BrnT is the toxin of a bacterial toxin–antitoxin pair, and the target here is a member of that family. The site on it combines a hydrophobic helix face, neighboring strands, and loops rich in lysine and arginine. The binder is an antibody Fv.

Target sequence: MAQLAFLDKNRVILEDLEHSDDEKRYYCLGKIAEGVLTVRFTYRKKQIRIIGAGYWRKGKQIYERENKVH

Starting binder: VH: QVQLVQSGAEVKKPGSSVKVSCKASGGTFSFYGAGWVRQAPGQGLEWVGSVFPVFDNPNYARKFQGRVTITADKSSNIAYMELTSLRFEDTAVYYCARIIIHVSSSPDPSIGMTMDVWGQGTTVTVSS VL: QSALTQPPSASGSPGQSVTISCTGTYNDDDDSADVSWYQQHAGKVPKLMIFEDSKRPSGVPDRFSGSKSGNTASLTVSGLQAEDEADYYCSSADFLHLIFVFGGGTKLTVL

In silico complex, binder last:
Amino acid sequence: MAQLAFLDKNRVILEDLEHSDDEKRYYCLGKIAEGVLTVRFTYRKKQIRIIGAGYWRKGKQIYERENKVH
Amino acid sequence: QVQLVQSGAEVKKPGSSVKVSCKASGGTFSFYGAGWVRQAPGQGLEWVGSVFPVFDNPNYARKFQGRVTITADKSSNIAYMELTSLRFEDTAVYYCARIIIHVSSSPDPSIGMTMDVWGQGTTVTVSS
Amino acid sequence: QSALTQPPSASGSPGQSVTISCTGTYNDDDDSADVSWYQQHAGKVPKLMIFEDSKRPSGVPDRFSGSKSGNTASLTVSGLQAEDEADYYCSSADFLHLIFVFGGGTKLTVL
Repeated sequence: MAQLAFLDKNRVILEDLEHSDDEKRYYCLGKIAEGVLTVRFTYRKKQIRIIGAGYWRKGKQIYERENKVH
Repeated sequence: QVQLVQSGAEVKKPGSSVKVSCKASGGTFSFYGAGWVRQAPGQGLEWVGSVFPVFDNPNYARKFQGRVTITADKSSNIAYMELTSLRFEDTAVYYCARIIIHVSSSPDPSIGMTMDVWGQGTTVTVSS
Repeated sequence: QSALTQPPSASGSPGQSVTISCTGTYNDDDDSADVSWYQQHAGKVPKLMIFEDSKRPSGVPDRFSGSKSGNTASLTVSGLQAEDEADYYCSSADFLHLIFVFGGGTKLTVL
């Protein structure tokens, strides 16, 4: 249910500068029922394409820091 | 089957406000969105705004920003749209619609959303 | 905001096929946002006919088909029937920003 991370009003969107040479790539860090999900995606012409999703420990830490969650 | 039932027609004066309700029966808004679309007489469909109730994340079309508030009550399965500072051009039928999210299963899944179930509409007439 | 352009009208005779176009503001061959199509009979509520460019909800007859090539989506109504006379709207959505856009609508007349 990777799409649910995008609905979190406290989501954090980060550009993946390492992989954005030809097509910009992003991470969406969003809280869902199971925890903070990290979704890797591209965005072009208003279309989101999901590259991968997982529970990334650093992604959770970034989410909590940006939203000041303990 | 889910049905969306809206509140009744309203006649309002310019400068006043209107609040339209939309209740889901036979289902919930839960992980679905609630969208609001209006149609002025003889005109096309125009998106007003939407919210996903569980996420409390309303968003509004630019032309309504500052005049519209969209809310939802998860416990009662009712969504609301309030439009303030009414003008003659706000005369329209206001529809609520359930928003579903769809994810394609192609090699790189894409995310979209659409309005699959529509309420019967609420006519709002702004006249002096 | 992006705009979706539809012809204001289309027509056909019973049994024929009619195609309604919906063109976005992007003009290259790359992917664009998924398109939905809605049917609205006069005085009635809109009904979802097509989503994800080409998928039909349960209960929509297969003579309604959708496709997309580049920046242009198409709704084709084959085996045209009198009850197909209605207004047809395309729509797209930007899921990242939670925005919807509707085309201006096409009035389909069955001759």

Binder residues carry H: for the heavy chain or L: for the light chain, and target residues have no prefix. Numbering is sequential along each chain. The target's helix presents Q3, L4, F6 and L7, its strands supply F41, Y43 and Q47 through I51, and its loops add K9, R11, K45 and K46.

All structures and effects below are predictions of a structural model, plausible but untested by experiment. Each mutant is compared with the parent sequence, the best design so far, and its swaps are kept only if it improves on that parent.

## Mutant 1: H:31 and L:96

Swapping F to Y at position H:31 and L to F at position L:96 is predicted to strengthen binding. In CDR-H1, H:Y31 rests against L4, where phenylalanine had no lasting contact. In CDR-L3, L:F96 keeps the leucine's contacts with F6, F41, Y43 and I48 and its backbone hydrogen bond to R11, and adds packing against R11 and I13. The larger ring probably fills this hydrophobic patch better, though either swap could supply the gain. Both enter the parent sequence.

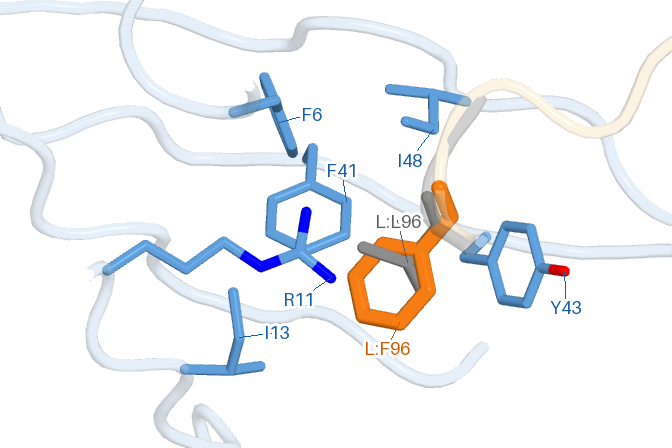
L to F at position L:96 beside F6, I13, F41 and Y43, with the old side chain gray, the new one orange and target residues blue. Each close-up shows one of several predicted models, with close polar atoms joined by dashes; the text counts only contacts that most of the models share.

## Mutant 2: H:55 and L:95

With F to M at position H:55 and F to L at position L:95, predicted affinity falls sharply. In the parent, H:F55 of CDR-H2 covers L4 and L7, while L:F95 of CDR-L3 meets F6, L7 and I48. The mutant cannot be placed reliably on the target. Both replacements are hydrophobic, so ring shape or size may matter at one or both positions.

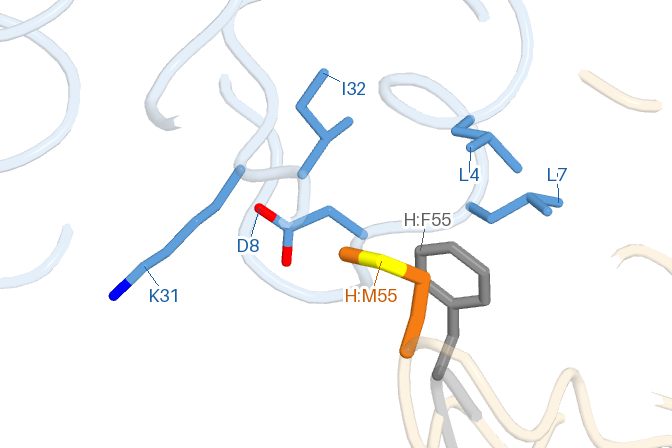
F to M at position H:55, with L4, L7, D8 and K31.

## Mutant 3: H:52 and L:94

The pair F to L at position H:52 and D to G at position L:94 is computed to be strongly unfavorable. H:F52, in CDR-H2, lies against L7 in the parent. L:D94, in CDR-L3, hydrogen bonds to Y43 and touches K46. The new contacts are uncertain, but glycine has no side chain to offer and may also loosen the loop.

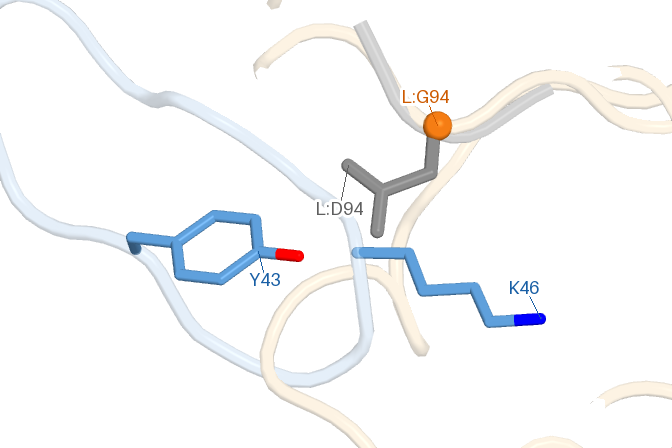
D to G at position L:94 near Y43 and K46, with the mutant laid onto the parent's pose.

## Mutant 4: L:96

A single swap, F to E at position L:96, is predicted to weaken binding greatly. The parent's ring sits among F6, I13, F41, Y43 and I48, and the model finds no dependable arrangement with glutamate. Burying a carboxylate among these residues probably costs more in lost hydration than nearby R11 can repay.

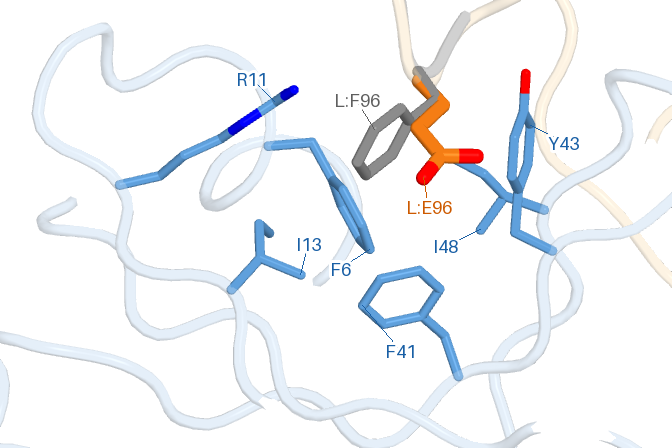
F to E at position L:96, overlaid on the parent's pose among F6, R11, F41, Y43 and I48.

## Mutant 5: H:52

Changing F to N at position H:52 makes predicted affinity fall steeply. The bound geometry becomes uncertain, but this time the swap is isolated. A small polar amide is probably a poor substitute for a ring covering L7, which shows how much can depend on a modest-looking contact.

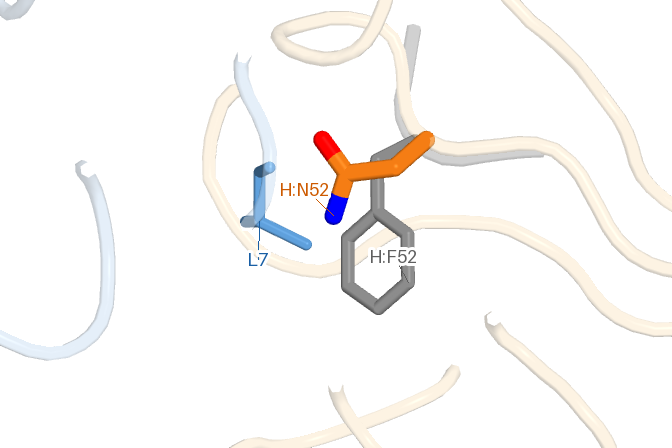
F to N at position H:52 beside L7, superimposed on the parent's pose.

## Mutant 6: H:109

P to N at position H:109 leaves predicted affinity essentially unchanged. Both versions of this CDR-H3 residue form a backbone-to-backbone hydrogen bond with I50. An interaction made by the main chain can survive a change of side chain, which likely explains the tolerance. The parent sequence keeps proline.

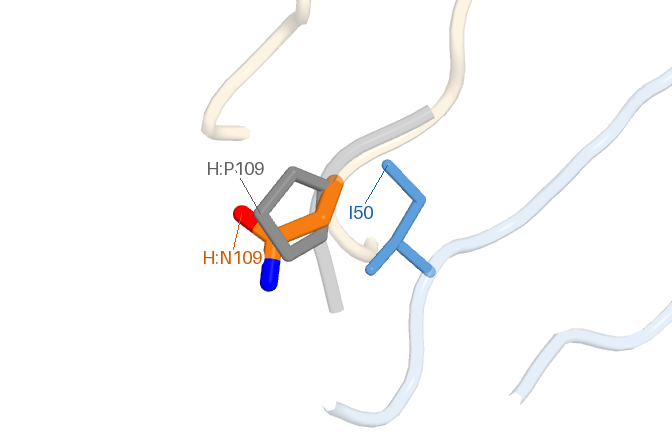
P to N at position H:109, next to I50.

## Mutant 7: H:56 and H:103

Together, D to S at position H:56 and V to A at position H:103 are computed to be very unfavorable. In the parent, H:D56 of CDR-H2 holds K9 through a salt bridge and a backbone hydrogen bond, and H:V103 of CDR-H3 touches Q3. No trustworthy complex emerges for the mutant. Loss of the charge, reduced packing or both could be responsible.

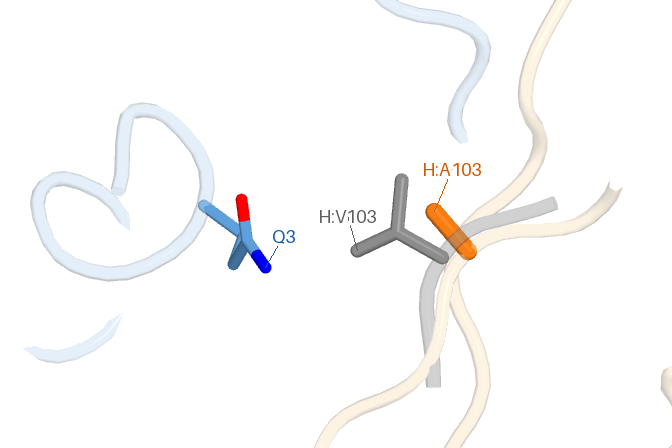
V to A at position H:103, next to Q3.

## Mutant 8: H:111 and L:26

Swapping I to L at position H:111 and Y to H at position L:26 is predicted to weaken binding. H:I111, in CDR-H3, nestles among Q3, F6, I48 and I50 and pairs its backbone with I48, while L:Y26 of CDR-L1 leans on K46. The mutant's placement is unresolved. Leucine branches farther from the backbone and may fit less well, although the histidine could also contribute.

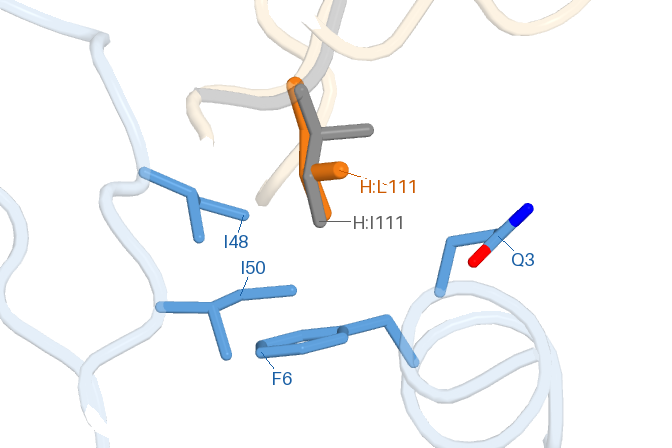
I to L at position H:111 among Q3, F6, I48 and I50.

## Mutant 9: H:52 and L:30

With F to W at position H:52 and D to S at position L:30, predicted affinity rises. Tryptophan preserves the contact with L7. In CDR-L1, L:D30 only grazed R44 and K45, and serine makes no persistent contact here. A broader ring over L7 is a plausible explanation, consistent with the leucine and asparagine mutants, but the two swaps are not separated. Both join the parent sequence.

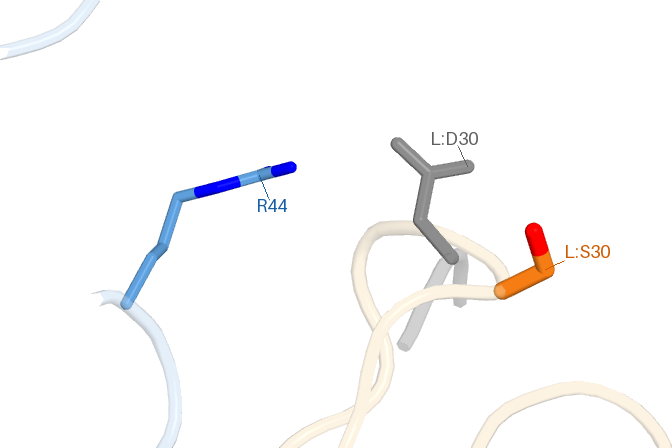
D to S at position L:30, near R44.

## Mutant 10: H:101 and L:32

The combination of I to L at position H:101 and S to E at position L:32 is computed to be unfavorable. The CDR-H3 residue still touches Q3, and the CDR-L1 residue retains its backbone hydrogen bond to Q47. These unchanged contacts do not explain the loss.

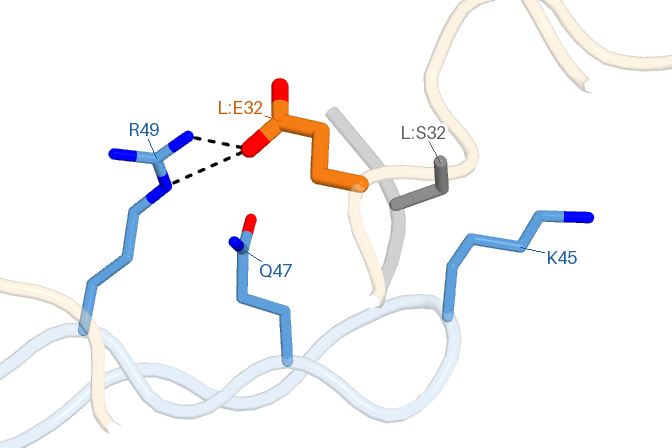
S to E at position L:32, with K45, Q47 and R49.

## Mutant 11: H:57 and L:96

N to D at position H:57, made with F to I at position L:96, is predicted to weaken binding severely. In the parent, H:N57 of CDR-H2 hydrogen bonds to the backbone of L7, and L:F96 occupies the hydrophobic patch. Without a reliable mutant structure, the reasons are tentative: aspartate cannot donate a hydrogen bond as the amide can, and isoleucine lacks the ring's reach.

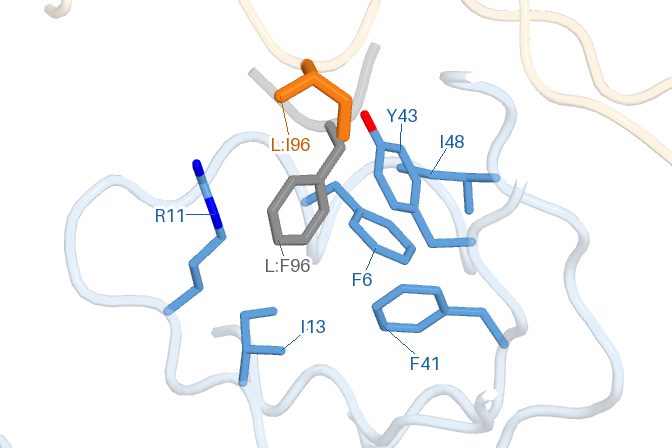
F to I at position L:96 among F6, I13, F41, Y43 and I48.

## Mutant 12: L:96 and L:97

After F to L at position L:96 and H to Y at position L:97, predicted affinity holds about level. Leucine gives up I13, and tyrosine stays against Y43 but loses the histidine's hydrogen bond. Elsewhere, H:I101 gains contact with L7 and L:S30 makes a backbone hydrogen bond to K45, perhaps offsetting those losses. Neither swap is kept.

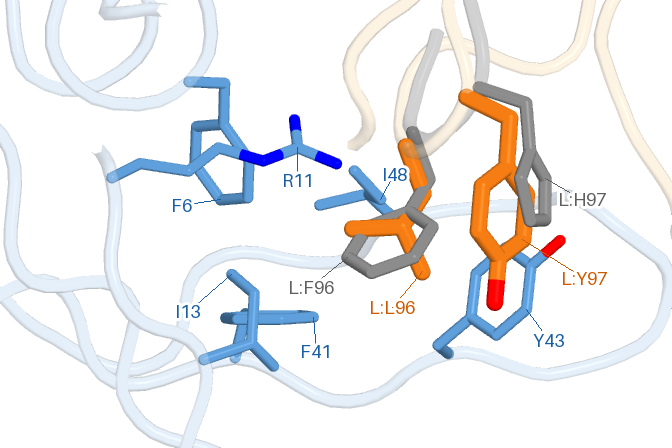
F to L at position L:96 and H to Y at position L:97, with F6, I13, F41 and Y43.

## Mutant 13: H:110

S to I at position H:110 is predicted to strengthen binding greatly. Serine at this CDR-H3 position touches only Q47, whereas isoleucine reaches R49 too. H:D108 also gains packing against R49, although L:A33 loses K46 and L:F95 loses Q3. Glutamine and arginine have hydrocarbon stems that isoleucine can cover. Its β-branching may also favor the extended backbone through which its neighbors pair with the target strand. The swap becomes part of the parent sequence.

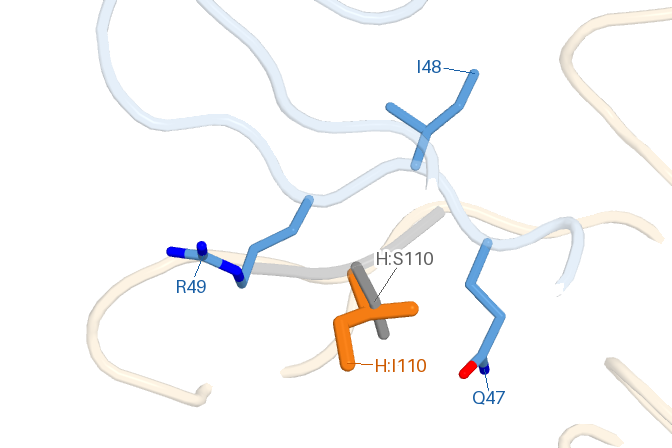
S to I at position H:110, alongside Q47, I48 and R49.

## Mutant 14: H:55 and L:96

Swapping F to T at position H:55 and F to M at position L:96 is computed to be unfavorable. Threonine touches L7 and D8 and hydrogen bonds to the L7 backbone, and H:N57 gains K9, but both H:55 and H:Y31 lose L4. Methionine keeps F41, Y43, I48 and the backbone bond to R11, while giving up packing with F6, R11 and I13. The new polar contact apparently cannot make up for the lost hydrophobic coverage.

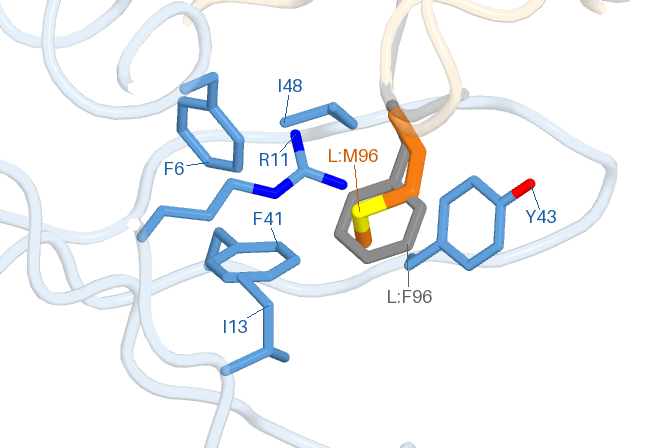
F to M at position L:96 among F6, R11, I13, F41, Y43 and I48.

## Mutant 15: H:57 and H:111

With N to S at position H:57 and I to W at position H:111, predicted affinity falls a long way. The model does not settle on a bound structure. Serine may be too short to reproduce the asparagine's bond to the L7 backbone, and tryptophan may crowd the space that isoleucine fills between Q3, I48 and I50.

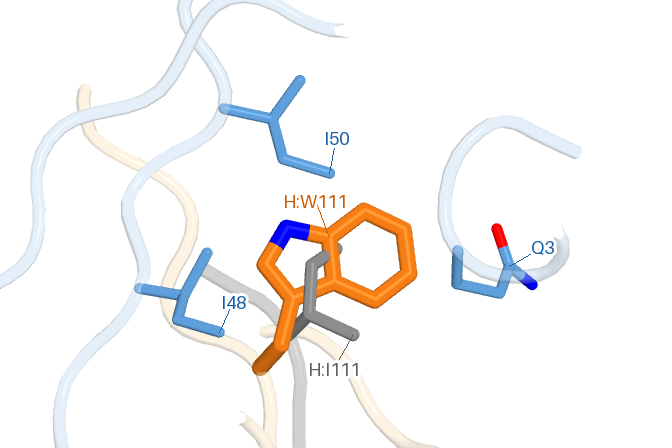
I to W at position H:111, with Q3, I48 and I50.

## Mutant 16: H:31 and L:29

Y to F at position H:31, paired with D to N at position L:29, is predicted to weaken binding. Without the hydroxyl, H:31 only brushes L4. In CDR-L1, the parent's L:D29 forms a salt bridge with K45, whereas neutral asparagine has no stable partner. Either loss could account for the result.

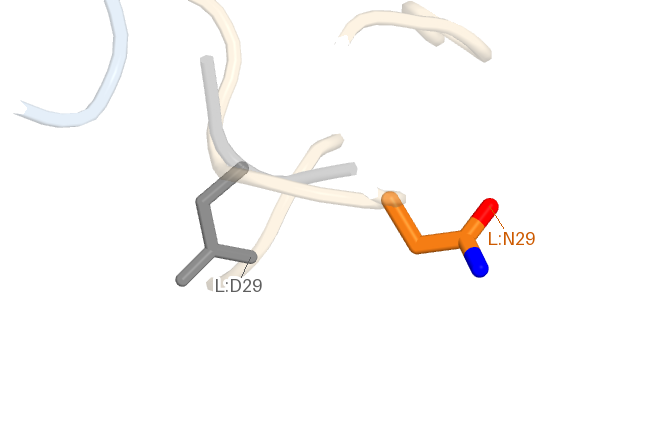
D to N at position L:29, with the parent laid onto the new pose and no target residue close enough to draw.

## Mutant 17: H:55 and L:94

The swaps F to W at position H:55 and D to V at position L:94 are computed to be highly unfavorable. Tryptophan retains L4 and L7, adds D8 and hydrogen bonds to the backbone of K31. Valine keeps K46 but loses Y43. L:H97 also parts from Y43, and the salt bridge between H:D56 and K9 disappears. Disruption of these polar interactions probably outweighs the new contacts, though neither swap can be blamed alone.

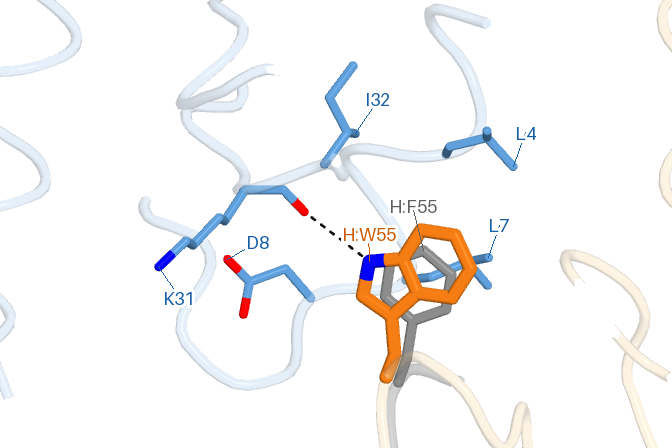
F to W at position H:55, with L4, L7, D8 and K31.

## Mutant 18: H:108

On changing D to N at position H:108, predicted affinity falls. This CDR-H3 residue still lies against R49 but no longer forms a salt bridge with it. Elsewhere, L:F95 regains Q3 and L:D29 loses packing with K45. Because aspartate and asparagine are nearly the same size, the missing charge is the likeliest cause.

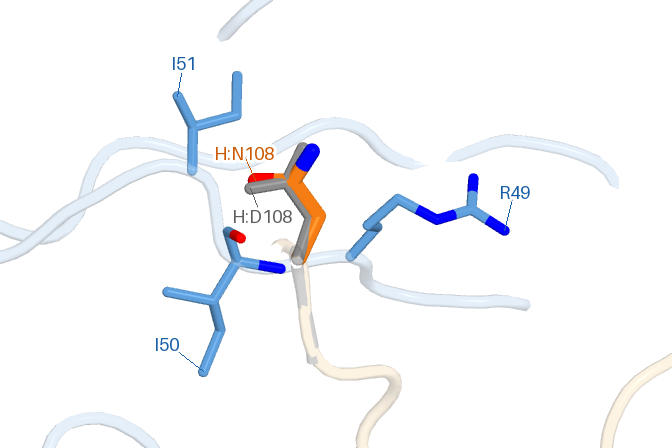
D to N at position H:108, beside R49, I50 and I51.

## What the target wants from a binder

The best design is mutant 13, which is predicted to bind far more strongly than the starting antibody. It differs from the start by H:Y31, H:W52, H:I110, L:S30 and L:F96.

Final binder: VH: QVQLVQSGAEVKKPGSSVKVSCKASGGTFSYYGAGWVRQAPGQGLEWVGSVWPVFDNPNYARKFQGRVTITADKSSNIAYMELTSLRFEDTAVYYCARIIIHVSSSPDPIIGMTMDVWGQGTTVTVSS VL: QSALTQPPSASGSPGQSVTISCTGTYNDDSDSADVSWYQQHAGKVPKLMIFEDSKRPSGVPDRFSGSKSGNTASLTVSGLQAEDEADYYCSSADFFHLIFVFGGGTKLTVL

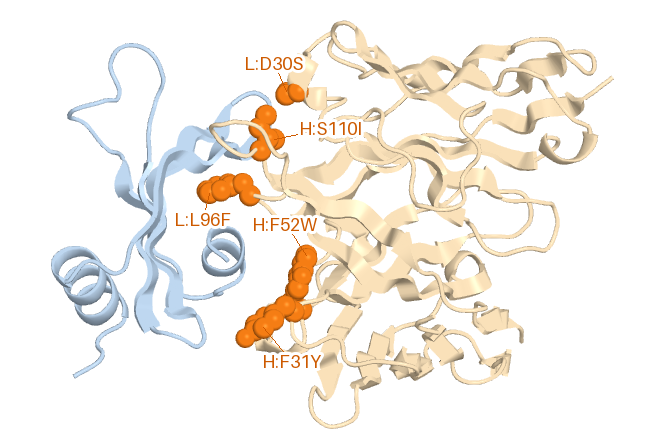
The final complex, with the target pale blue, the binder pale orange and side chains that differ from the start as orange spheres.

The predictions favor aromatic cover for the target's helix, with H:Y31, H:W52, H:F55 and L:F95 around L4, F6 and L7. The adjoining patch near F41, Y43 and I48 suits a large hydrophobic residue at L:96, where phenylalanine reaches farthest and leucine appears workable. Along the strand, they favor backbone hydrogen bonds from H:109 and H:I111, with isoleucine between them covering Q47 and R49.

The favored polar residues have specific partners. The clearest case is H:D108 with R49. Paired swaps also suggest keeping H:D56 for K9, L:D29 for K45, L:D94 for Y43 and H:N57 for the L7 backbone.

The firmest things to avoid, by these predictions, are a carboxylate at L:96, a small polar residue at H:52 and loss of the charge at H:108. More tentatively, they discourage removing the rings at H:55 and L:95 or reshaping H:I111.